A minibinder for an MD-2-related lipid-recognition protein from Adineta

Our starting design was a helical minibinder of 92 residues, set against a largely hydrophobic patch of strands and loops on an MD-2-related lipid-recognition domain-containing protein from Adineta.

The target sequence: MFAWFIVSLLFCSANFVWSATPYKDCGSTLATVQAFEVTDCAAAPCKFIKGHTYAMNLTFQAKEASKSATVSLHGIIGGIPVPFPIPDSNACNLGVKCPVAQSDVNVGSFAVPVLQSYPSLSLYVKIEVVADDQKQNYVCLQFPATIIAG

The starting binder: MDYERIGEIFMKLIQKSKNPDIADFFGEIIAGIADENGEYSLEDNPEFLSLSDKSFARGEKAVENLLDDEEEKELALAMIRRMKKKLEKLRQ

Predicted structure:
Amino acid sequence: MFAWFIVSLLFCSANFVWSATPYKDCGSTLATVQAFEVTDCAAAPCKFIKGHTYAMNLTFQAKEASKSATVSLHGIIGGIPVPFPIPDSNACNLGVKCPVAQSDVNVGSFAVPVLQSYPSLSLYVKIEVVADDQKQNYVCLQFPATIIAG
Amino acid sequence: MDYERIGEIFMKLIQKSKNPDIADFFGEIIAGIADENGEYSLEDNPEFLSLSDKSFARGEKAVENLLDDEEEKELALAMIRRMKKKLEKLRQ
């Protein structure tokens, strides 16, 4: 009796592991993305309240080396990439160990301030972590978001 | 049409604008251009259809006041006027 109960519990426990923030991969050619999380966002679309700052965390395992990496953030409005500046785009200052070695696993963390001046609209957020050639991506991911008044 | 440059100019306008209604106007212009491109549906952002002549006048004035570079002003104003024509056609 107890053995059957234990097996069922183990199977149910495996069902509680899920990605923190849903996303689509848009071209993470230089790495395997292992995890992604946006503060207060466990389901799409992420709700971004004006005047708040949100943390974004991503984990990737590099397939290739690079001296450095740059975080790039865009809001995609109907295919129009609108750049959203962040306070520091140097991934080496954001938890990524530079130089990046092949097979390294890095956890990058950066703050995204949502300014009061931002429009209230729905968009896709695109996050790129670009290698030192400024062409190839360790990370490219997209997720839907809505900017709302507080 | 250089959508990347358009995105850069209109983000600059949004960031420089301290009035949220004017910032929203610039976002709606981007939505109108995206709909024209066929990669965005105004059904997802219907606020473009509610823009007024006053909104366009305030937006054009804001471009003149917020940008220093004359070529950036010309491109932004051209896009705003193109979207005004788009809205007028949609209302016919």

From the binder's first helix, Y3 lay on target I80, E8 on P83, I14 on Y118 and Q15 on P85, while M11 reached across target V82, P83, F84 and Y118. From the second helix, I30 met target I77 and V82, I33 met I80, and A34 met G78, as did E39 in the following loop. Every structure and every change in binding here was computed, and none was measured.

We begin with A57->E on the binder, whose predicted affinity roughly matched that of the current lead, the starting design. This position in the fourth helix made no steady contact with the target as either alanine or glutamate. The mutation was set aside.

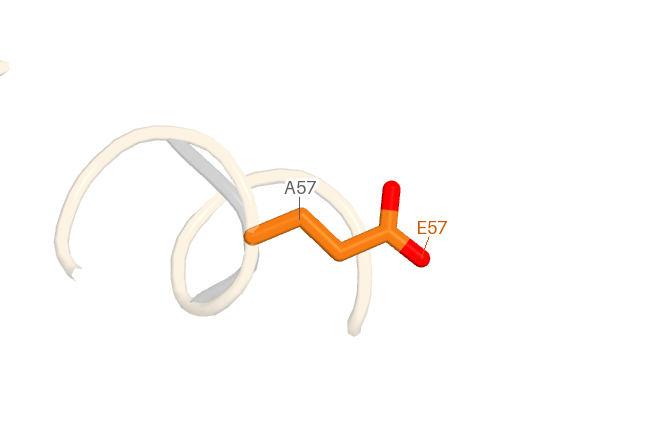
A57->E, with no target residue near enough to draw; close-ups show the old side chain in gray, the new one in orange and target residues in blue. Dashes in these pictures mark polar contacts in a single prediction; some don't hold up in repeat predictions, and the text doesn't count them.

With Y3->F, A23->H and A31->N, the current lead was predicted to remain by far the better binder. Y3 had rested on target I80, A23 had grazed target S117, and A31 had no regular partner. The mutant could not be placed reliably on the target, so we cannot separate the lost hydroxyl from the two larger, polar side chains in the second helix.

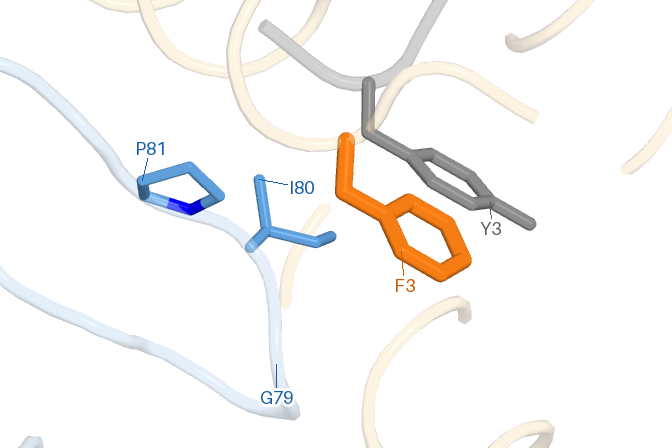
Y3->F beside target G79, I80 and P81.

For predicted binding, I14->L with E39->V was detrimental. I14 had lain against target Y118 and E39 against target G78, and the mutant's position was uncertain. Leucine branches differently from isoleucine, and valine lacks glutamate's reach and charge, so either could have spoiled the fit.

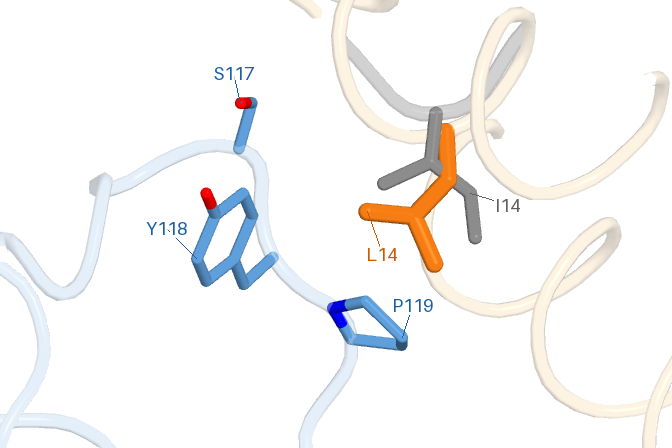
I14->L near target S117, Y118 and P119.

The consequence of Y3->S, E8->D and G27->Q was much weaker predicted binding, with no dependable model of the complex. Shorter side chains replaced those covering target I80 and P83, while a long one replaced a glycine that had just brushed target P119 and L121. Lost packing and crowding were both plausible.

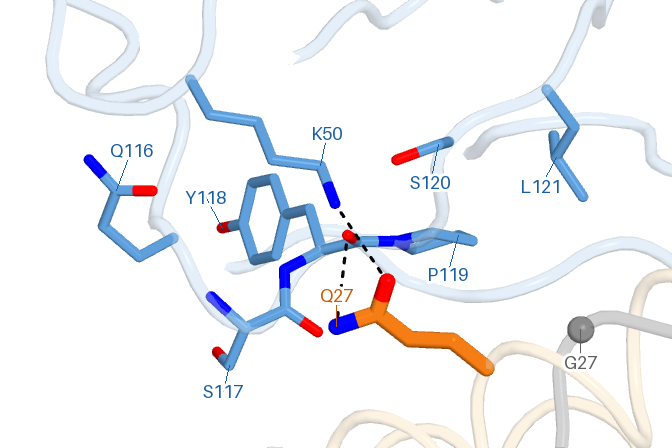
G27->Q amid target K50 and the stretch from Q116 to L121.

Against the current lead, the A23->W mutant about tied on predicted affinity. Where alanine had skimmed target S117, tryptophan settled onto both Q116 and S117, but binder I30 lost target V82. There was room for a large ring here, with no net benefit, and it was not kept.

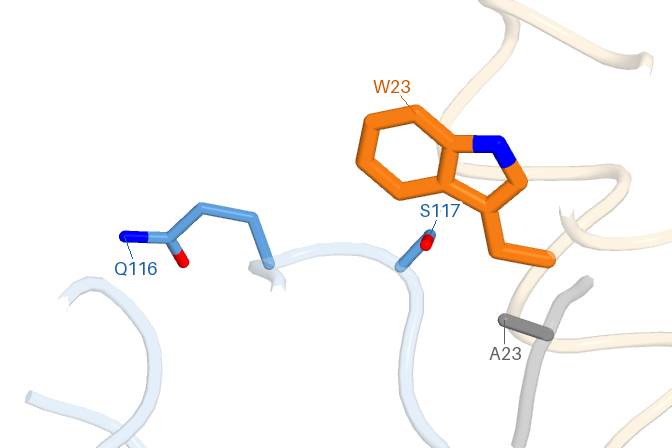
A23->W with target Q116 and S117.

Incorporating K18->D was predicted to boost affinity greatly, and this mutant became the current lead. Neither side chain at this loop position made steady contact with the target, yet the binder shifted. Its I30 gained target P119 and its N37 gained target G78 and I80, while M11 let go of target P83 and I30 of V82. Reversing the charge may have altered the loop or the overall electrostatics, but the contacts do not reveal the cause.

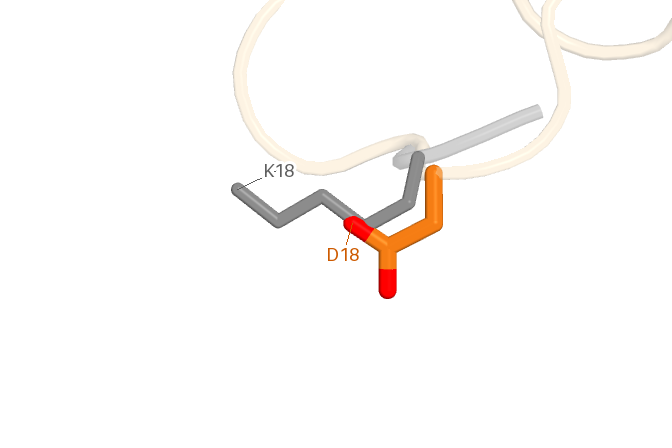
K18->D, with no target residue close enough to be drawn.

E47->H, in the binder's third helix, sharply decreased predicted affinity relative to the current lead. Glutamate had lightly touched target S120; histidine held no steady contact, and the binder moved. Its I30 traded target P119 for I77 and V82, and A23 settled on target S117, while M11 lost target Y118 and N37 lost G78. The acid may have helped maintain the earlier orientation despite its slight contact.

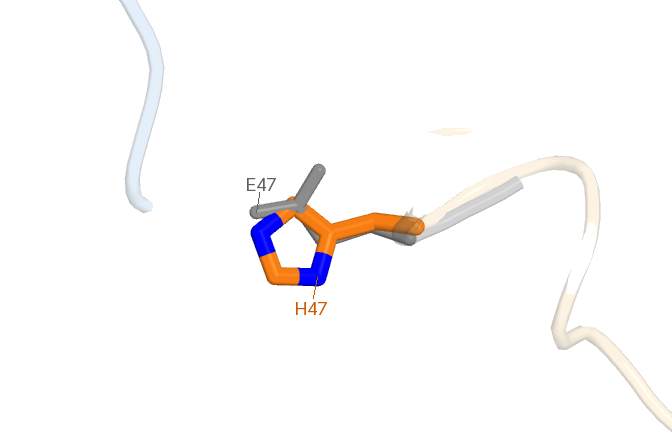
E47->H, with no target residue within drawing range.

If G27->N went ahead, the prediction was that the current lead would bind far better than the mutant. Glycine had been just within reach of target S117 and P119, and asparagine left the binder without a reliable placement. Since this mutation came alone, it suggested that the second helix passed too close to the target loop to fit that side chain.

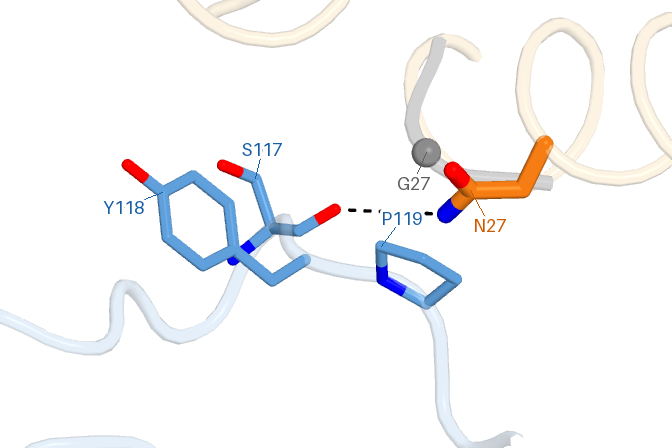
G27->N facing target S117, Y118 and P119.

Y40->G together with S55->D was beneficial for predicted binding, and both were carried into the current lead. The loop tyrosine had only grazed target S120, and glycine gave that up; position 55, in the fourth helix, had no steady contact before or after. Binder I33 gained target I77. A more flexible loop or the added negative charge might have helped, but neither was tested alone.

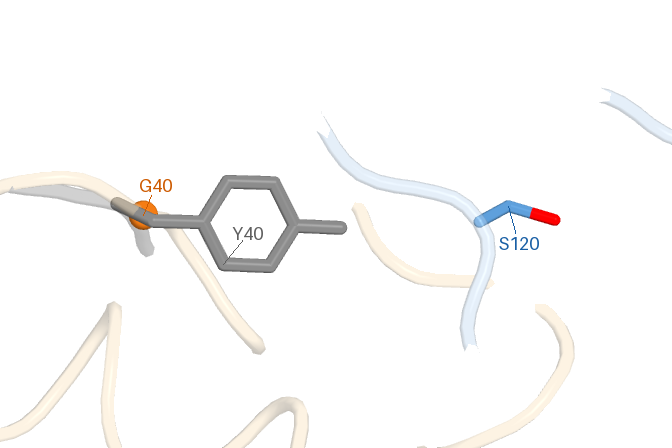
Y40->G near target S120.

M11->F and N37->Y brought a large drop in predicted binding. M11 had been nestled among target V82, F84, P85 and Y118, and N37 against target G78 and I80. No trustworthy arrangement emerged for the mutant. Rigid rings may have been too bulky where a flexible methionine and a compact asparagine had fitted, though either mutation could have been responsible.

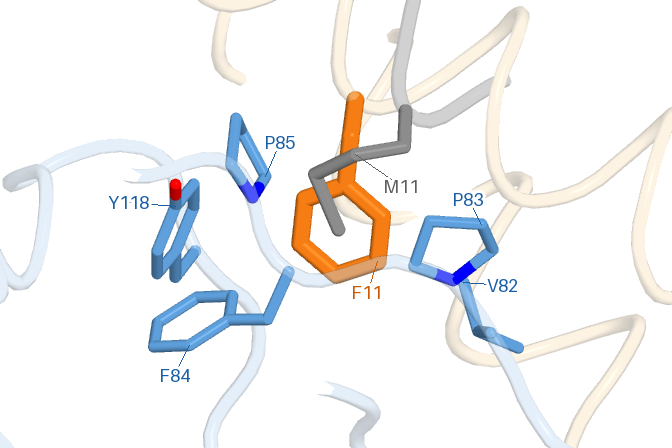
M11->F among target V82, P83, F84, P85 and Y118.

The mutant combining S17->A, I29->M and A57->E won on predicted affinity and took over as the current lead. None of these positions, in a loop, the second helix and the fourth, steadily touched the target before or after. Binder D24 even lost a hydrogen bond to target S117, and I33 lost target I77, so the contacts did not explain the gain. A57->E alone had been neutral in the starting design, but that did not establish its role here.

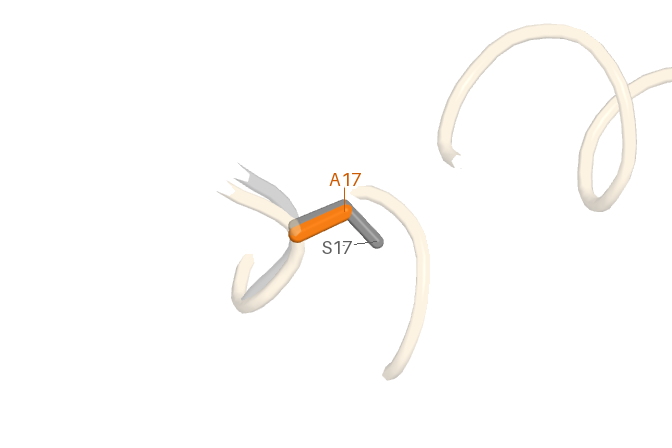
S17->A, with no target residue near enough to show.

Introducing D24->T, I33->K and E39->H was predicted to reduce affinity greatly, and the mutant's placement was unresolved. D24 had lain on target S117 and I33 on target I80, while E39 had both leaned on target G78 and hydrogen-bonded to its backbone. Putting a charge against the nonpolar I80 was one likely cost and disturbing the backbone bond another.

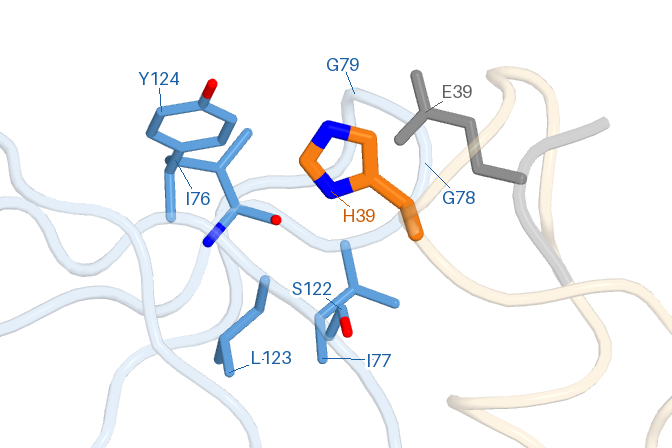
E39->H near target I76 to G79 and S122 to Y124.

With M11->T on the binder, predicted affinity fell far below that of the current lead. Methionine had spanned target V82, F84, P85 and Y118, whereas threonine reached only P85. Binder D24 regained its hydrogen bond to target S117, without rescuing the mutant. A short, polar side chain apparently left this hydrophobic surface uncovered.

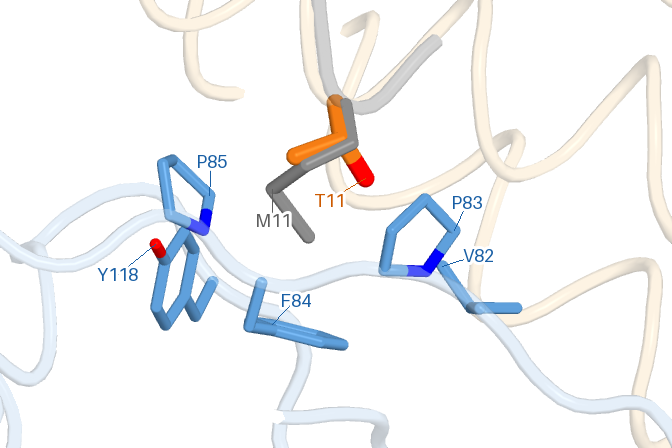
M11->T with target V82, P83, F84, P85 and Y118.

Given E8->I, I30->S and E39->T, the current lead was expected to stay much the stronger binder. These residues had met target P83, P119 and G78, respectively, and the mutant had no convincing position. Serine offers little nonpolar surface to a proline ring, and threonine may have been too short for the backbone hydrogen bond, but the effects could not be separated.

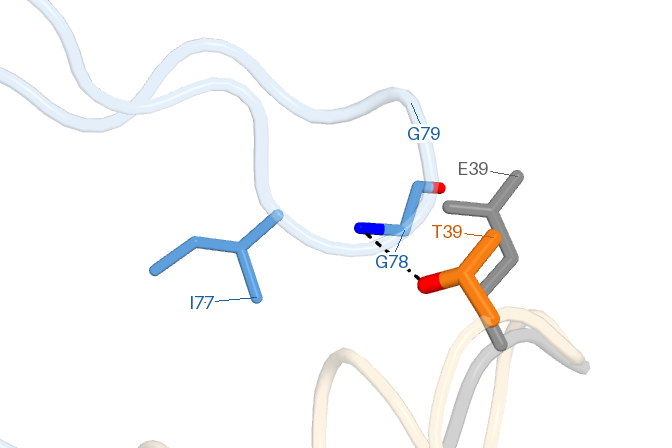
E39->T beside target I77, G78 and G79.

For predicted binding, E8->Q, I33->F and A34->F were strongly detrimental. E8 had sat on target P83 and I33 on target I80, with A34 just touching target I77 and G78. The new contacts could not be modelled with confidence. Adjacent phenylalanines may have overfilled the space, although E8 also lost its charge.

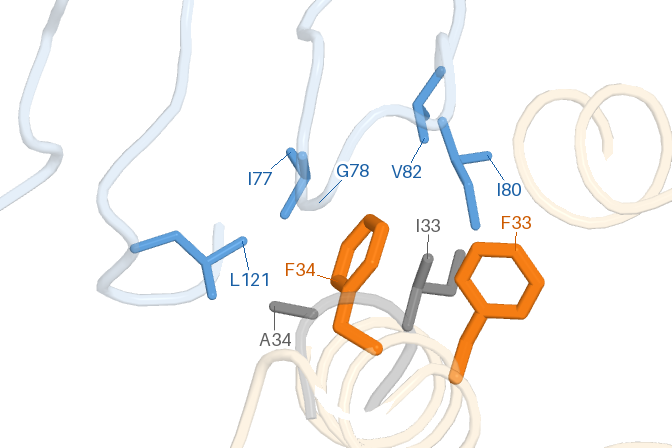
I33->F and A34->F near target I77, G78, I80, V82 and L121.

The result of A31->Y, A34->M and E47->L was greatly weakened predicted binding, without a reliable model of the complex. All three had made only glancing contacts: A31 with target P119 and L121, A34 with target I77 and G78, and E47 with target S120. A light touch need not mean spare room, and the mutant also lacked the acid whose replacement by histidine had been so costly.

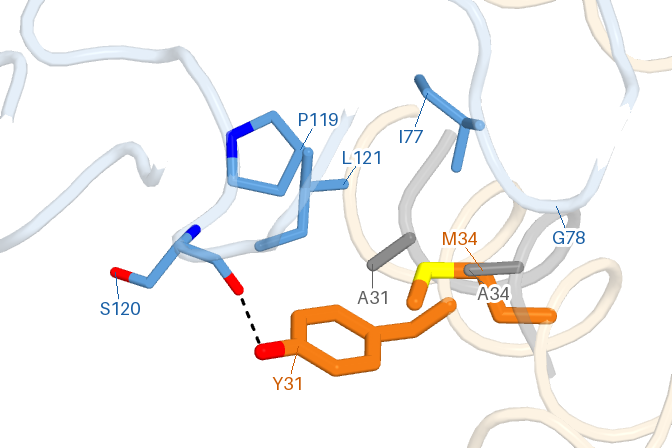
A31->Y and A34->M near target I77, G78, P119, S120 and L121.

Against the current lead, the mutant with E8->N and G27->A lost heavily on predicted affinity. Asparagine kept the contact with target P83, alanine pressed on target P119 where glycine had merely brushed S117 and P119, and binder D24 regained its hydrogen bond to target S117. The contacts alone did not account for the loss. Even a methyl group might have been too much at position 27, in keeping with the asparagine and glutamine results there, but E8->N could also have contributed.

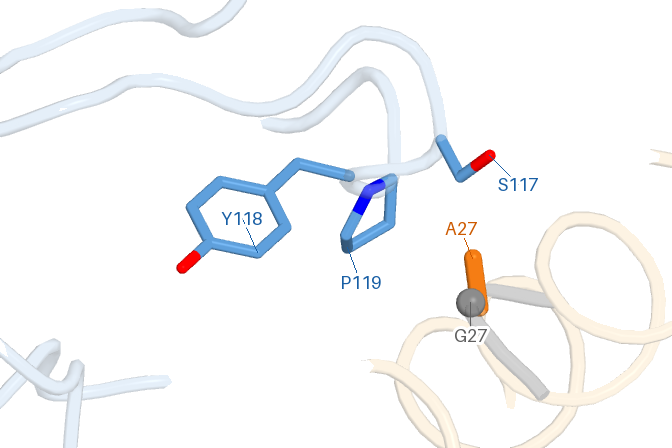
G27->A against target S117, Y118 and P119.

Incorporating E4->R and N37->A was predicted to leave affinity about the same. In the first helix, arginine lay on target P81 as glutamate had, while alanine at 37 kept target G78 but lost I80. Binder E47 gained a salt bridge to target K50 and a hydrogen bond to target S120. Gains and losses may have balanced, and neither mutation was kept.

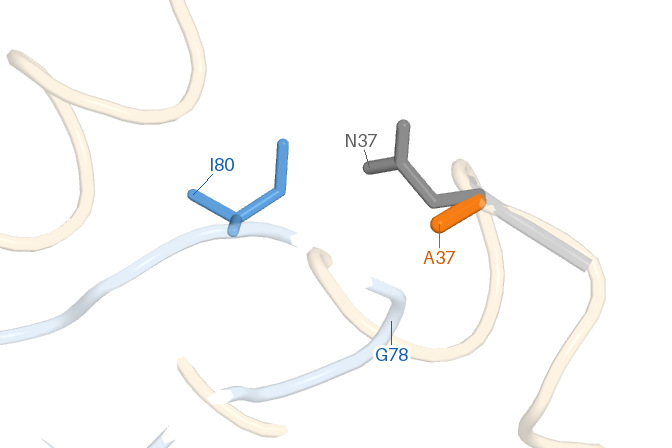
N37->A with target G78 and I80.

The best design overall therefore carried S17->A, K18->D, I29->M, Y40->G, S55->D and A57->E. It was predicted to bind far better than the start, with a confidently modelled interface, although none of those six side chains steadily touched the target.

Its sequence: MDYERIGEIFMKLIQKADNPDIADFFGEMIAGIADENGEGSLEDNPEFLSLSDKDFERGEKAVENLLDDEEEKELALAMIRRMKKKLEKLRQ

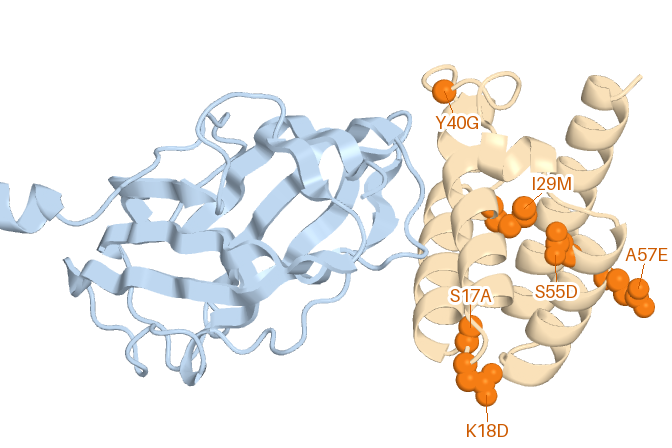
The final complex, with the target in pale blue, the binder in pale orange and the side chains that differ from the start as orange spheres.

So what did this target want? The predictions favored a long, flexible, nonpolar side chain at binder position 11, covering target V82, F84, P85 and Y118. Around it, Y3, E4, E8, I14 and Q15 lay on target I80, P81, P83, Y118 and P85, respectively. In the second helix, they favored keeping aliphatic I30 and I33 on target P119 and I80, with D24 at S117 and N37 at G78 and I80, followed by E39 bonding to the G78 backbone. Support for these surrounding residues was softer, since Q15 was never varied, the others changed only in combinations, and E4->R with N37->A was tolerated.

The predictions also favored glycine at 27, glutamate at 47 and, more tentatively, small residues at 31 and 34. They argued against shortening M11 to threonine, crowding the second helix at those close approaches, or prizing an added contact for its own sake. The predicted gains came from outside the main contact surface, most clearly from aspartate at 18, with the existing hydrophobic side chains on the binding face left in place.